A tyrosine at the end of an aspartate-rich loop marks the binding site on this target, a DUF1292 domain-containing protein from a Clostridiales bacterium. The binder is an antibody Fv. All structures and outcomes here are computed rather than measured, with each predicted complex judged at its interface.

Target: MFNFLKFFKRKKEVKFEVEGEVYKIDEIGDDDKYVFLTRESDGSDKQVFDISDELYNQILDDGSIEYLVYKNGEFRVK

Starting design: VH: QVQLQQPGAELVKPGASVKVSCKASGYDFDLLIVYWVKQRPGQGLEWIGRILIPLDKINYNQKFKGKATLTVDKSSSTAYMQLSSLTSEDSAVYYCAIRPIGPLKKEEYWGQGTSVTVSS VL: DIVMTQSQKFMSTSVGDRVSVTCKASQNVRTGLAWYQQKPGQSPKALIYSASNRQSGVPDRFTGSGSGTDFTLTISNVQSEDLAEYFCQQRYGDESTFGAGTKLELK

Structure prediction before any mutation:
């Protein structure tokens, strides 16, 4: 009974972060460590995320990084 | 058009608090970064802090921790800065400024400033 | 704390001149630097973001350059409306900081 309600609650909402999906970097912050991402699979779903200092500096220092992948609960360079 | 609206002036007594508003219009409020800046008469610009609204993430200048508190009200598209335990050193013009995330990214818009005067 | 130093508090110029306002950061801020113009009684106006990119509506005669610790705002063909105070700001750190400003005056 209780597990049944949790199951339907999860089916009700579509998360932006999906394991294995690819995300285009539309914007990297220049005054905070964020990215503005588009999920490649649907193109119109966009969200802002915090990122680690390491990932921020990696993207900032390497202008060829255009995509991230969501793996094991975090965004990483594709 | 992106617009910012601040009250022109606030007259307050020493030891009191004041809450300065910054109403934003013409963009999605949930995709804004809001900045607060202090300028005393004849002085330079002093960064107080910022709020990254989509993440509810706030960074303060260490000098203003305990003095300034940044909040937002998304339902009214208004950012607030509260100054506490006011002294004459808090008499200044206070600006809000914003940067949009998305199509207008990195475009920066400034309010006209709120003149806070602390006098007995 | 990242300290931003504008070594010249005042600079004198004439209409038609080329002037350079300098700004030095106490540590590497990459390209996380902005420039602002402020005229008496007015709000600051953003001129340059990310060290070298002009804000919309800013004339081509304003050019930002540099990265790391050494930054320059160059104004070519100075106009009378360019006589103002100029501030640099680092935006790379968790706490942003402004330079003390450089006032550009007509001689």
């Amino acid at each position: 009974m209780f597990n049944f309600l949790k199951f339907f609650k999860r089916k009700k909402e579509v998360k932006f972060e999906v394991e294995g999906e690819v995300y285009k970097i539309d914007e990297i912050g220049d005054d905070d460590k964020y990215v503005f991402l588009t999920r490649e699979s649907d193109g119109s779903d966009k969200q802002v995320f915090d990122i680690s200092d390491e990932l921020y500096n990696q993207i900032l220092d390497d202008g060829s990084i255009e995509y991230l992948v969501y793996k094991n609960g975090e965004f990483r360079v594709k | 058009q992106v617009q910012l609206q601040q009250p022109g002036a606030e007259l307050v007594k020493p030891g009191a608090s004041v809450k300065v508003s910054c109403k934003a219009s013409g963009y999605d409020f949930d995709l804004l970064i809001v900045y607060w800046v202090k300028q005393r008469p004849g002085q330079g610009l002093e960064w107080i802090g910022r709020i990254l609204i989509p993440l509810d993430k706030i960074n303060y200048n260490q000098k203003f921790k305990g003095k300034a508190t940044l909040t937002v009200d998304k339902s009214s598209s208004t950012a607030y800065m509260q100054l506490s335990s006011l002294t004459s050193e808090d008499s200044a013009v206070y600006y809000c400024a914003i940067r949009p995330i998305g199509p207008l990214k990195k475009e920066e818009y400034w309010g006209q400033g709120t003149s806070v005067t602390v006098s007995s | 704390d990242i300290v931003m130093t504008q070594s010249q508090k005042f600079m004198s110029t004439s209409v038609g001149d080329r002037v350079s306002v300098t700004c030095k950061a106490s540590q590497n801020v990459r390209t996380g630097l902005a420039w602002y113009q402020q005229k008496p009684g007015q709000s600051p106006k953003a001129l340059i973001y990310s060290a070298s990119n002009r804000q919309s509506g800013v004339p081509d005669r304003f050019t930002g350059s540099g990265s790391g610790t050494d930054f320059t705002l160059t104004i070519s063909n100075v106009q009378s409306e360019d006589l103002a105070e100029y501030f640099c700001q680092q935006r790379y750190g968790d706490e942003s900081t402004f330079g003390a400003g450089t006032k550009l005056e007509l001689k």

Numbering is sequential along each chain. H: and L: mark the binder's heavy and light chains, and target residues have no prefix. The loop runs from G29 to Y34, flanked by strand residues E27, F36 and V48 and by a helix bearing Y56, N57, L60 and D61. Each candidate is compared with the parent, the best design so far.

What happens when H:L52G in CDR-H2 is paired with H:G102D in CDR-H3? The pair is predicted to weaken binding. Leucine rests against D32 and Y34, whereas glycine only grazes Y34. The backbone hydrogen bond from H:G102 to E27 disappears, the aspartate merely brushes M1, and the pose shifts. Either substitution could be responsible, and neither is kept.

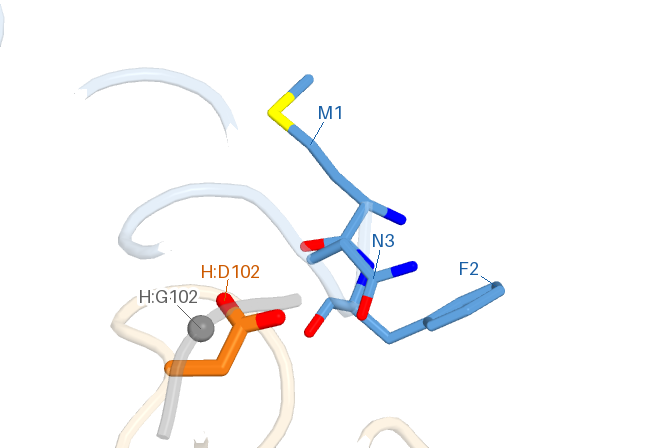
H:G102D near M1, F2 and N3, with the old binder laid onto the new pose, the old side chain gray, the new one orange and target residues blue. Only one of the repeated predictions is pictured each time, with dashes for its possible hydrogen bonds; the discussion ignores those that don't recur across predictions.

How does H:P54F, also in CDR-H2, fare? It underperforms in silico. Phenylalanine keeps proline's contact with V48 and adds Y34, but the pose shifts, parting H:R50 from its packing on D32 and L:Y92 from Y56. The larger ring may fit only by displacing the binder, so proline stays.

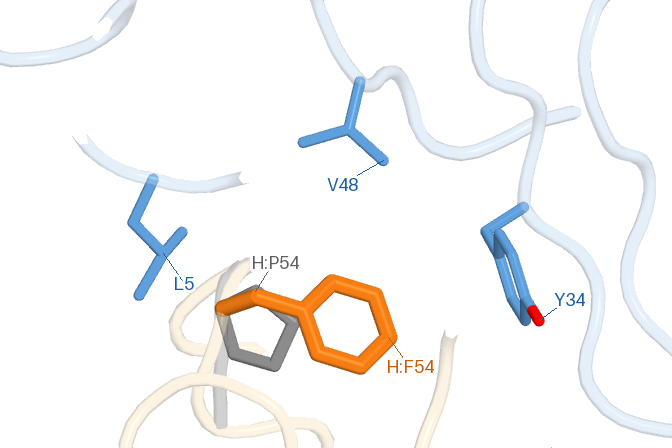
H:P54F with L5, Y34 and V48, the old binder laid onto the new pose.

What about H:L55I in CDR-H2 together with H:R99K in CDR-H3? The combination is predicted to be neutral. Leucine touches V48, F49 and D50, while isoleucine reaches only D50. Lysine preserves arginine's salt bridge to D30 and also pairs with D31. A loss in packing may offset a gain in charge pairing, and the parent stands.

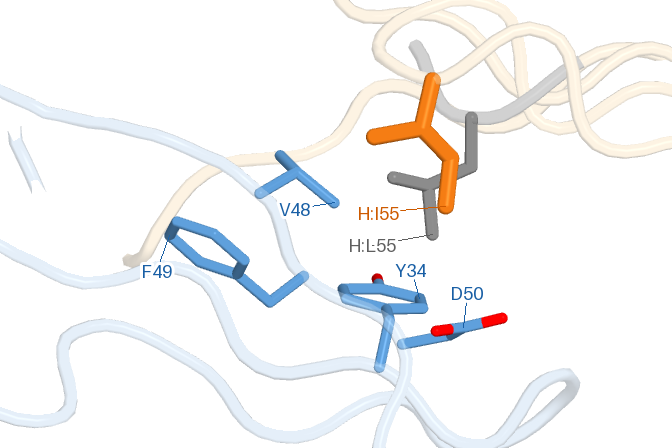
H:L55I beside Y34, V48, F49 and D50.

What follows from H:K106R in CDR-H3 with L:G32L in CDR-L1? Together they are predicted to strengthen binding. Arginine retains lysine's packing on D30 and hydrogen bond to the I28 backbone, and adds salt bridges to E27 and D30. Leucine settles against D30 and Y56, where glycine made no lasting contact. Better charge pairing and a filled gap are both plausible causes. Both substitutions enter the new parent.

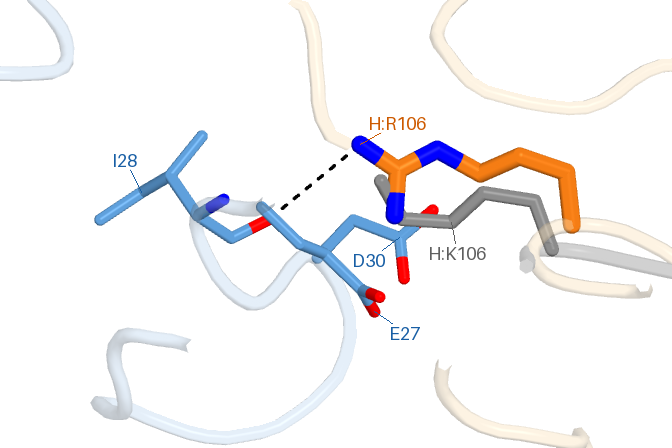
H:K106R with E27, I28 and D30.

What does L:Y92M do in CDR-L3? Its predicted effect is strongly negative. Tyrosine lies against Y56, N57 and L60 on the helix and hydrogen-bonds to N57. Methionine gives all this up for a faint touch on D30, and CDR-H2 loses packing on D32 and Y34. A flexible chain apparently cannot replace the flat ring and its hydroxyl, so tyrosine remains.

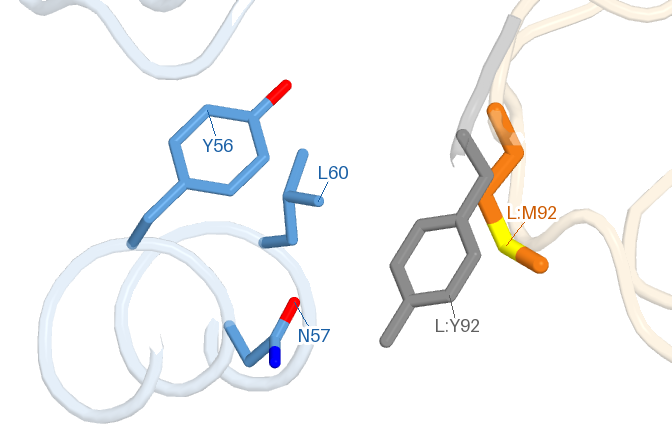
L:Y92M with Y56, N57 and L60.

How does H:L52I compare with the parent? It is predicted to diminish binding. Isoleucine keeps the D32 contact but loses Y34, and the salt bridges from H:R50 to D31 and H:R106 to E27 also go. The two residues are the same size, so branching closer to the backbone probably gives the wrong shape to reach Y34. Leucine is retained.

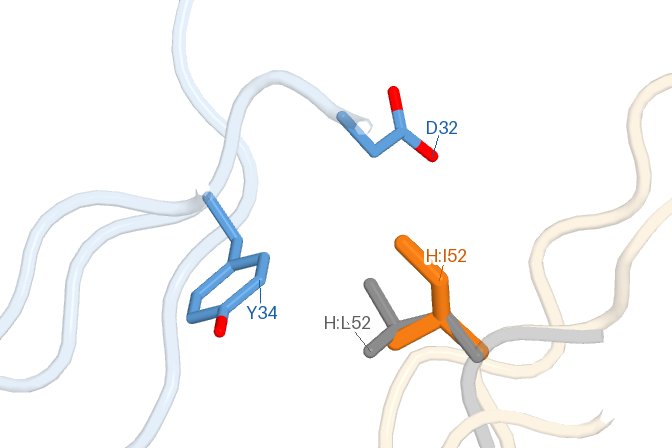
H:L52I beside D32 and Y34.

And H:K57R in CDR-H2? This candidate outperforms the parent in silico. Both side chains form salt bridges with D32 and D50, but arginine trades lysine's packing on them for a hydrogen bond to the K33 backbone. Its broad guanidinium group likely lets it serve these partners at once. Elsewhere, H:R99 gains a salt bridge to D31 as L:R91 loses one, L:L32 moves from Y56 to L60, and a like-charge encounter between L:D94 and D53 is relieved. H:K57R is carried forward.

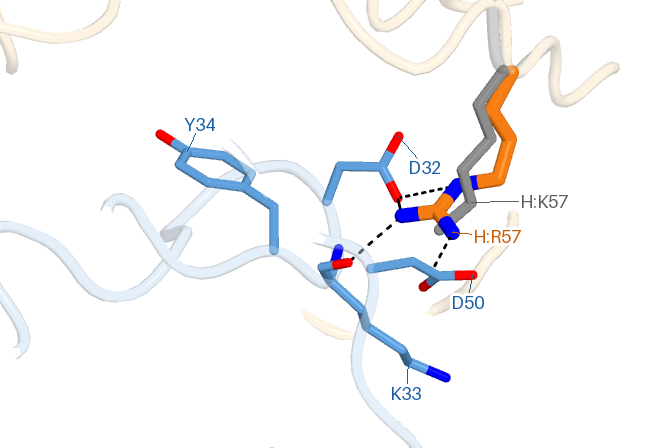
H:K57R among D32, K33, Y34 and D50.

What results from H:I33K in CDR-H1 alongside H:R106K? Predicted binding is about unchanged. H:K33 keeps isoleucine's packing on D31 and Y34, adding salt bridges to D30 and D31 and a hydrogen bond to Y34. However, H:K106 loses arginine's hold on D30, and H:R50 lets go of D31. The positive charges seem to exchange roles around the same aspartates, and the parent is unchanged.

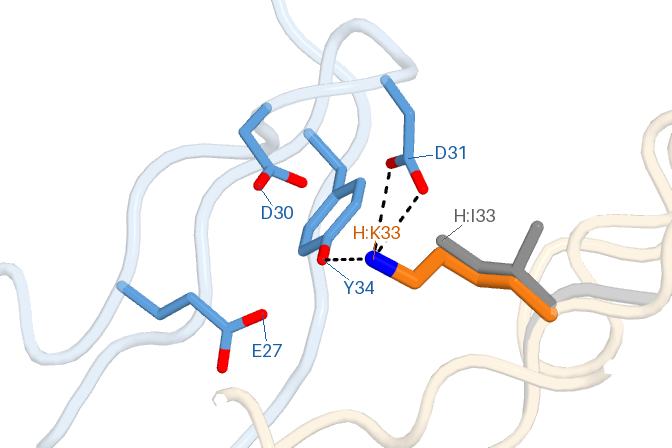
H:I33K with E27, D30, D31 and Y34.

How do H:L52Y and H:R99N behave together? They are predicted to be highly deleterious. In the parent, leucine lies against D32 and Y34, and arginine pairs with D30 and D31. The candidate yields no reliable pose, so its contacts cannot be read. Crowding by tyrosine or the loss of positive charge could be to blame. Both are discarded.

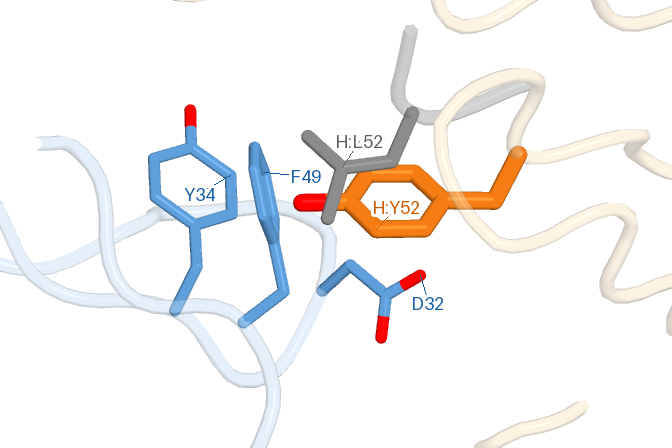
H:L52Y with D32, Y34 and F49.

What is the effect of H:K105E in CDR-H3 plus L:R30Y in CDR-L1? The predicted effect is negative. Lysine leans on E27, whereas glutamate, perhaps repelled, finds no stable partner. Tyrosine preserves arginine's contact with L60 and packs against D61, but replaces the D61 salt bridge with a hydrogen bond. Each change removes positive charge near an acidic residue, which may explain why the parent prevails.

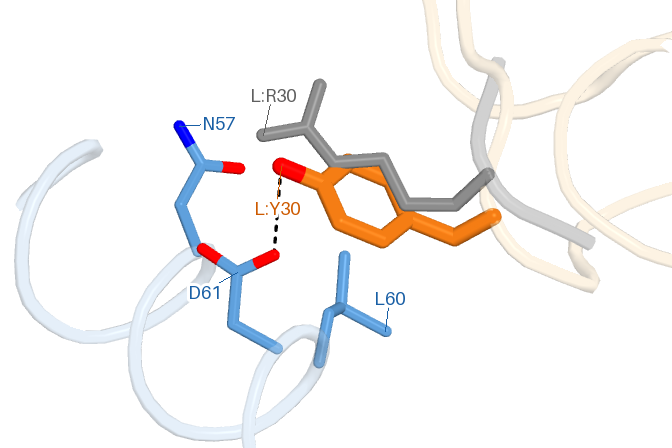
L:R30Y beside N57, L60 and D61.

Where does H:P54Y combined with L:L32T lead? The candidate underperforms by a wide margin in silico. Tyrosine touches V48, just as proline does. The smaller threonine only skims D30, D31 and L60, where leucine sat firmly against D30 and L60, and L:Y92 also loses L60. Looser packing on the helix is a likely contributor, though phenylalanine's earlier result makes a ring at H:54 suspect too. Neither is adopted.

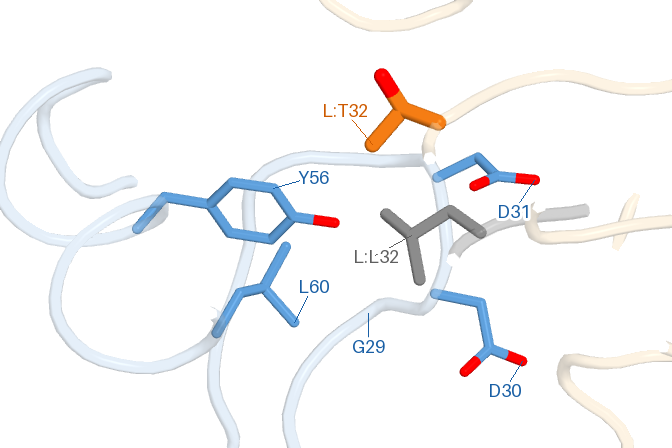
L:L32T with G29, D30, D31, Y56 and L60.

How does H:R57N fare? It is predicted to weaken binding sharply. The salt bridges to D32 and D50 and the hydrogen bond to the K33 backbone vanish, leaving only a slight touch on D50. Since both lysine and arginine span these aspartates, the position appears to need length and positive charge. Asparagine has neither, and arginine stays.

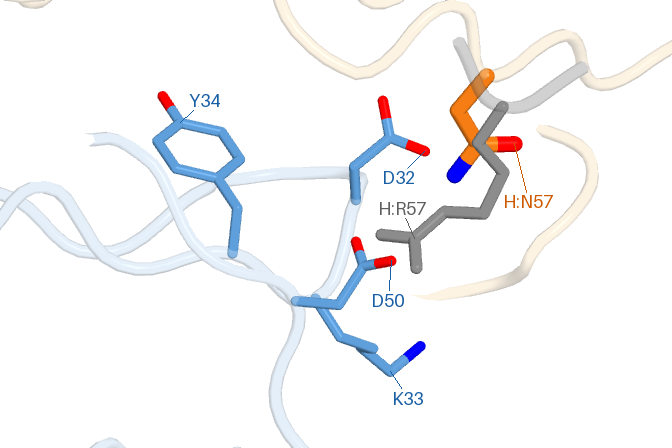
H:R57N among D32, K33, Y34 and D50.

What comes of H:R99G with L:R30L? The pair is predicted to diminish binding greatly. It removes the arginine that pairs with D30 and D31, along with the one that lies on L60 and pairs with D61. No trustworthy pose emerges. Losing charge at both acidic patches is a reasonable explanation, but the shares cannot be separated. The parent keeps both arginines.

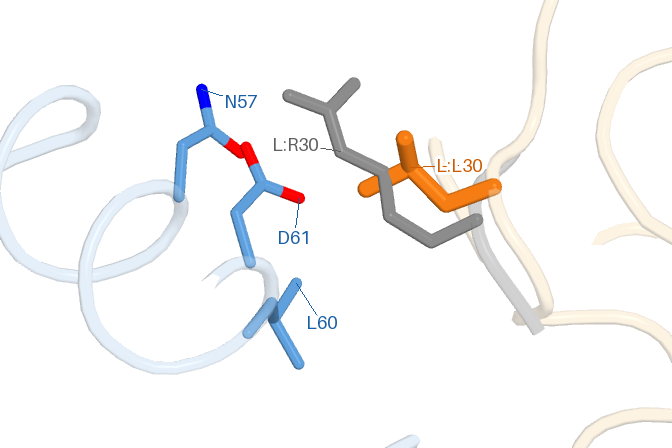
L:R30L near N57, L60 and D61, the variant laid onto the earlier design's pose.

What does H:G102N do on its own? It is predicted to be severely deleterious. Glycine's backbone hydrogen bond to E27 is lost, asparagine makes no persistent contact, and the pose shifts, pulling H:L52 off Y34. The candidate with aspartate here also lost this bond and moved. The loop may need glycine's small size or backbone freedom, and glycine is kept.

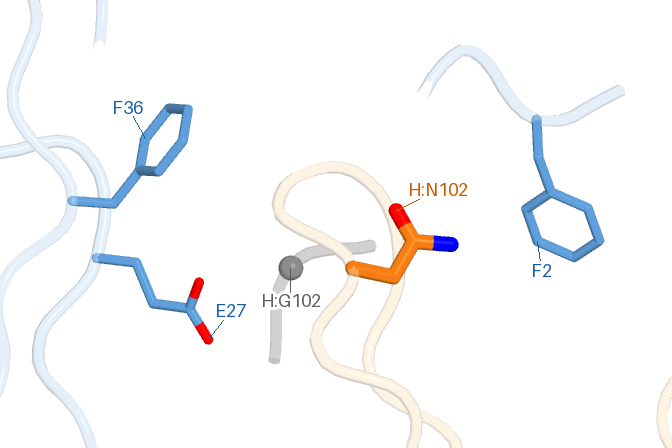
H:G102N with F2, E27 and F36.

What about H:I101F in CDR-H3 together with L:R91E in CDR-L3? This candidate falls far short of the parent in silico. Isoleucine nestles among Y34, F36 and V48, and arginine lies against D30 and D31. With both replaced, the pose is too uncertain to interpret. Phenylalanine might overfill the hydrophobic patch, or glutamate might repel the aspartates. Neither is retained.

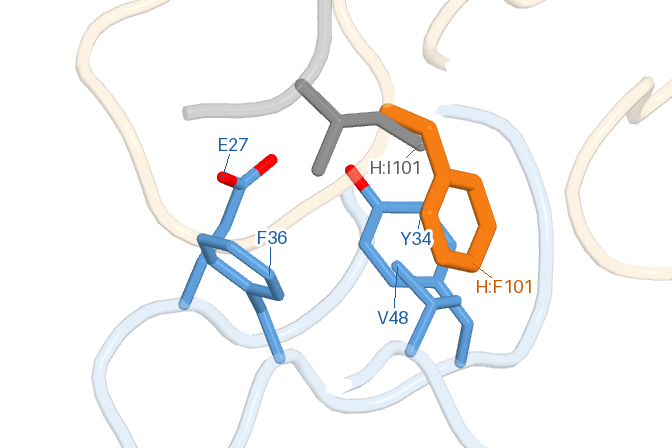
H:I101F near E27, Y34, F36 and V48, the variant laid onto the earlier design's pose.

How does H:L52S compare? The predicted effect is large and negative. Serine hydrogen-bonds to D32 but gives up leucine's packing on D32 and Y34. Nearby, H:I33 and H:R50 lose packing on D31, and H:L55 loses V48. A polar bond seems a poor trade for leucine's fit, which agrees with the other replacements here. Leucine remains.

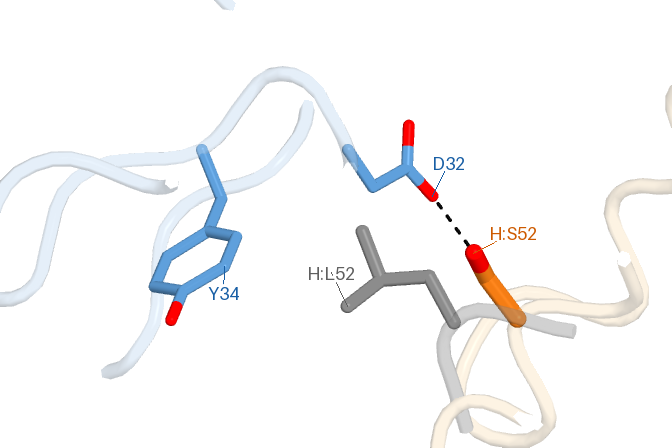
H:L52S beside D32 and Y34.

The best design overall carries H:K106R, L:G32L and H:K57R. It is predicted to bind far better than the starting design, with a confidently modelled interface.

Final design: VH: QVQLQQPGAELVKPGASVKVSCKASGYDFDLLIVYWVKQRPGQGLEWIGRILIPLDRINYNQKFKGKATLTVDKSSSTAYMQLSSLTSEDSAVYYCAIRPIGPLKREEYWGQGTSVTVSS VL: DIVMTQSQKFMSTSVGDRVSVTCKASQNVRTLLAWYQQKPGQSPKALIYSASNRQSGVPDRFTGSGSGTDFTLTISNVQSEDLAEYFCQQRYGDESTFGAGTKLELK

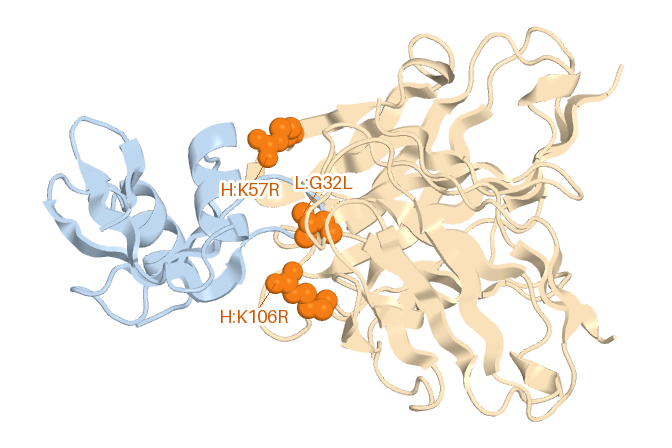
The whole final complex, with the target pale blue, the binder pale orange and the side chains that differ from the start as orange spheres.

The predictions favor long, positively charged side chains around the target's acidic residues. The clearest case is arginine at H:57, spanning D32 and D50. H:R50, H:R99 and H:R106 engage the aspartate loop, and L:R30 pairs with D61. Lysine may serve at H:99, but every candidate that removes the charge there underperforms, though always with a second substitution present.

The hydrophobic surfaces favor a close fit. Leucine at H:52 meets Y34, proline at H:54 meets V48, and H:I101 occupies the patch of Y34, F36 and V48. On the helix, the predictions favor tyrosine at L:92 and, with support only from paired substitutions, leucine at L:32. Glycine at H:102 preserves the backbone bond to E27.

The changes to avoid, by these predictions, are aromatic rings at H:54, a smaller or differently shaped residue at H:52, a side chain at H:102, loss of the L:92 tyrosine, and neutral or acidic replacements for the positive residues facing the target's carboxylates.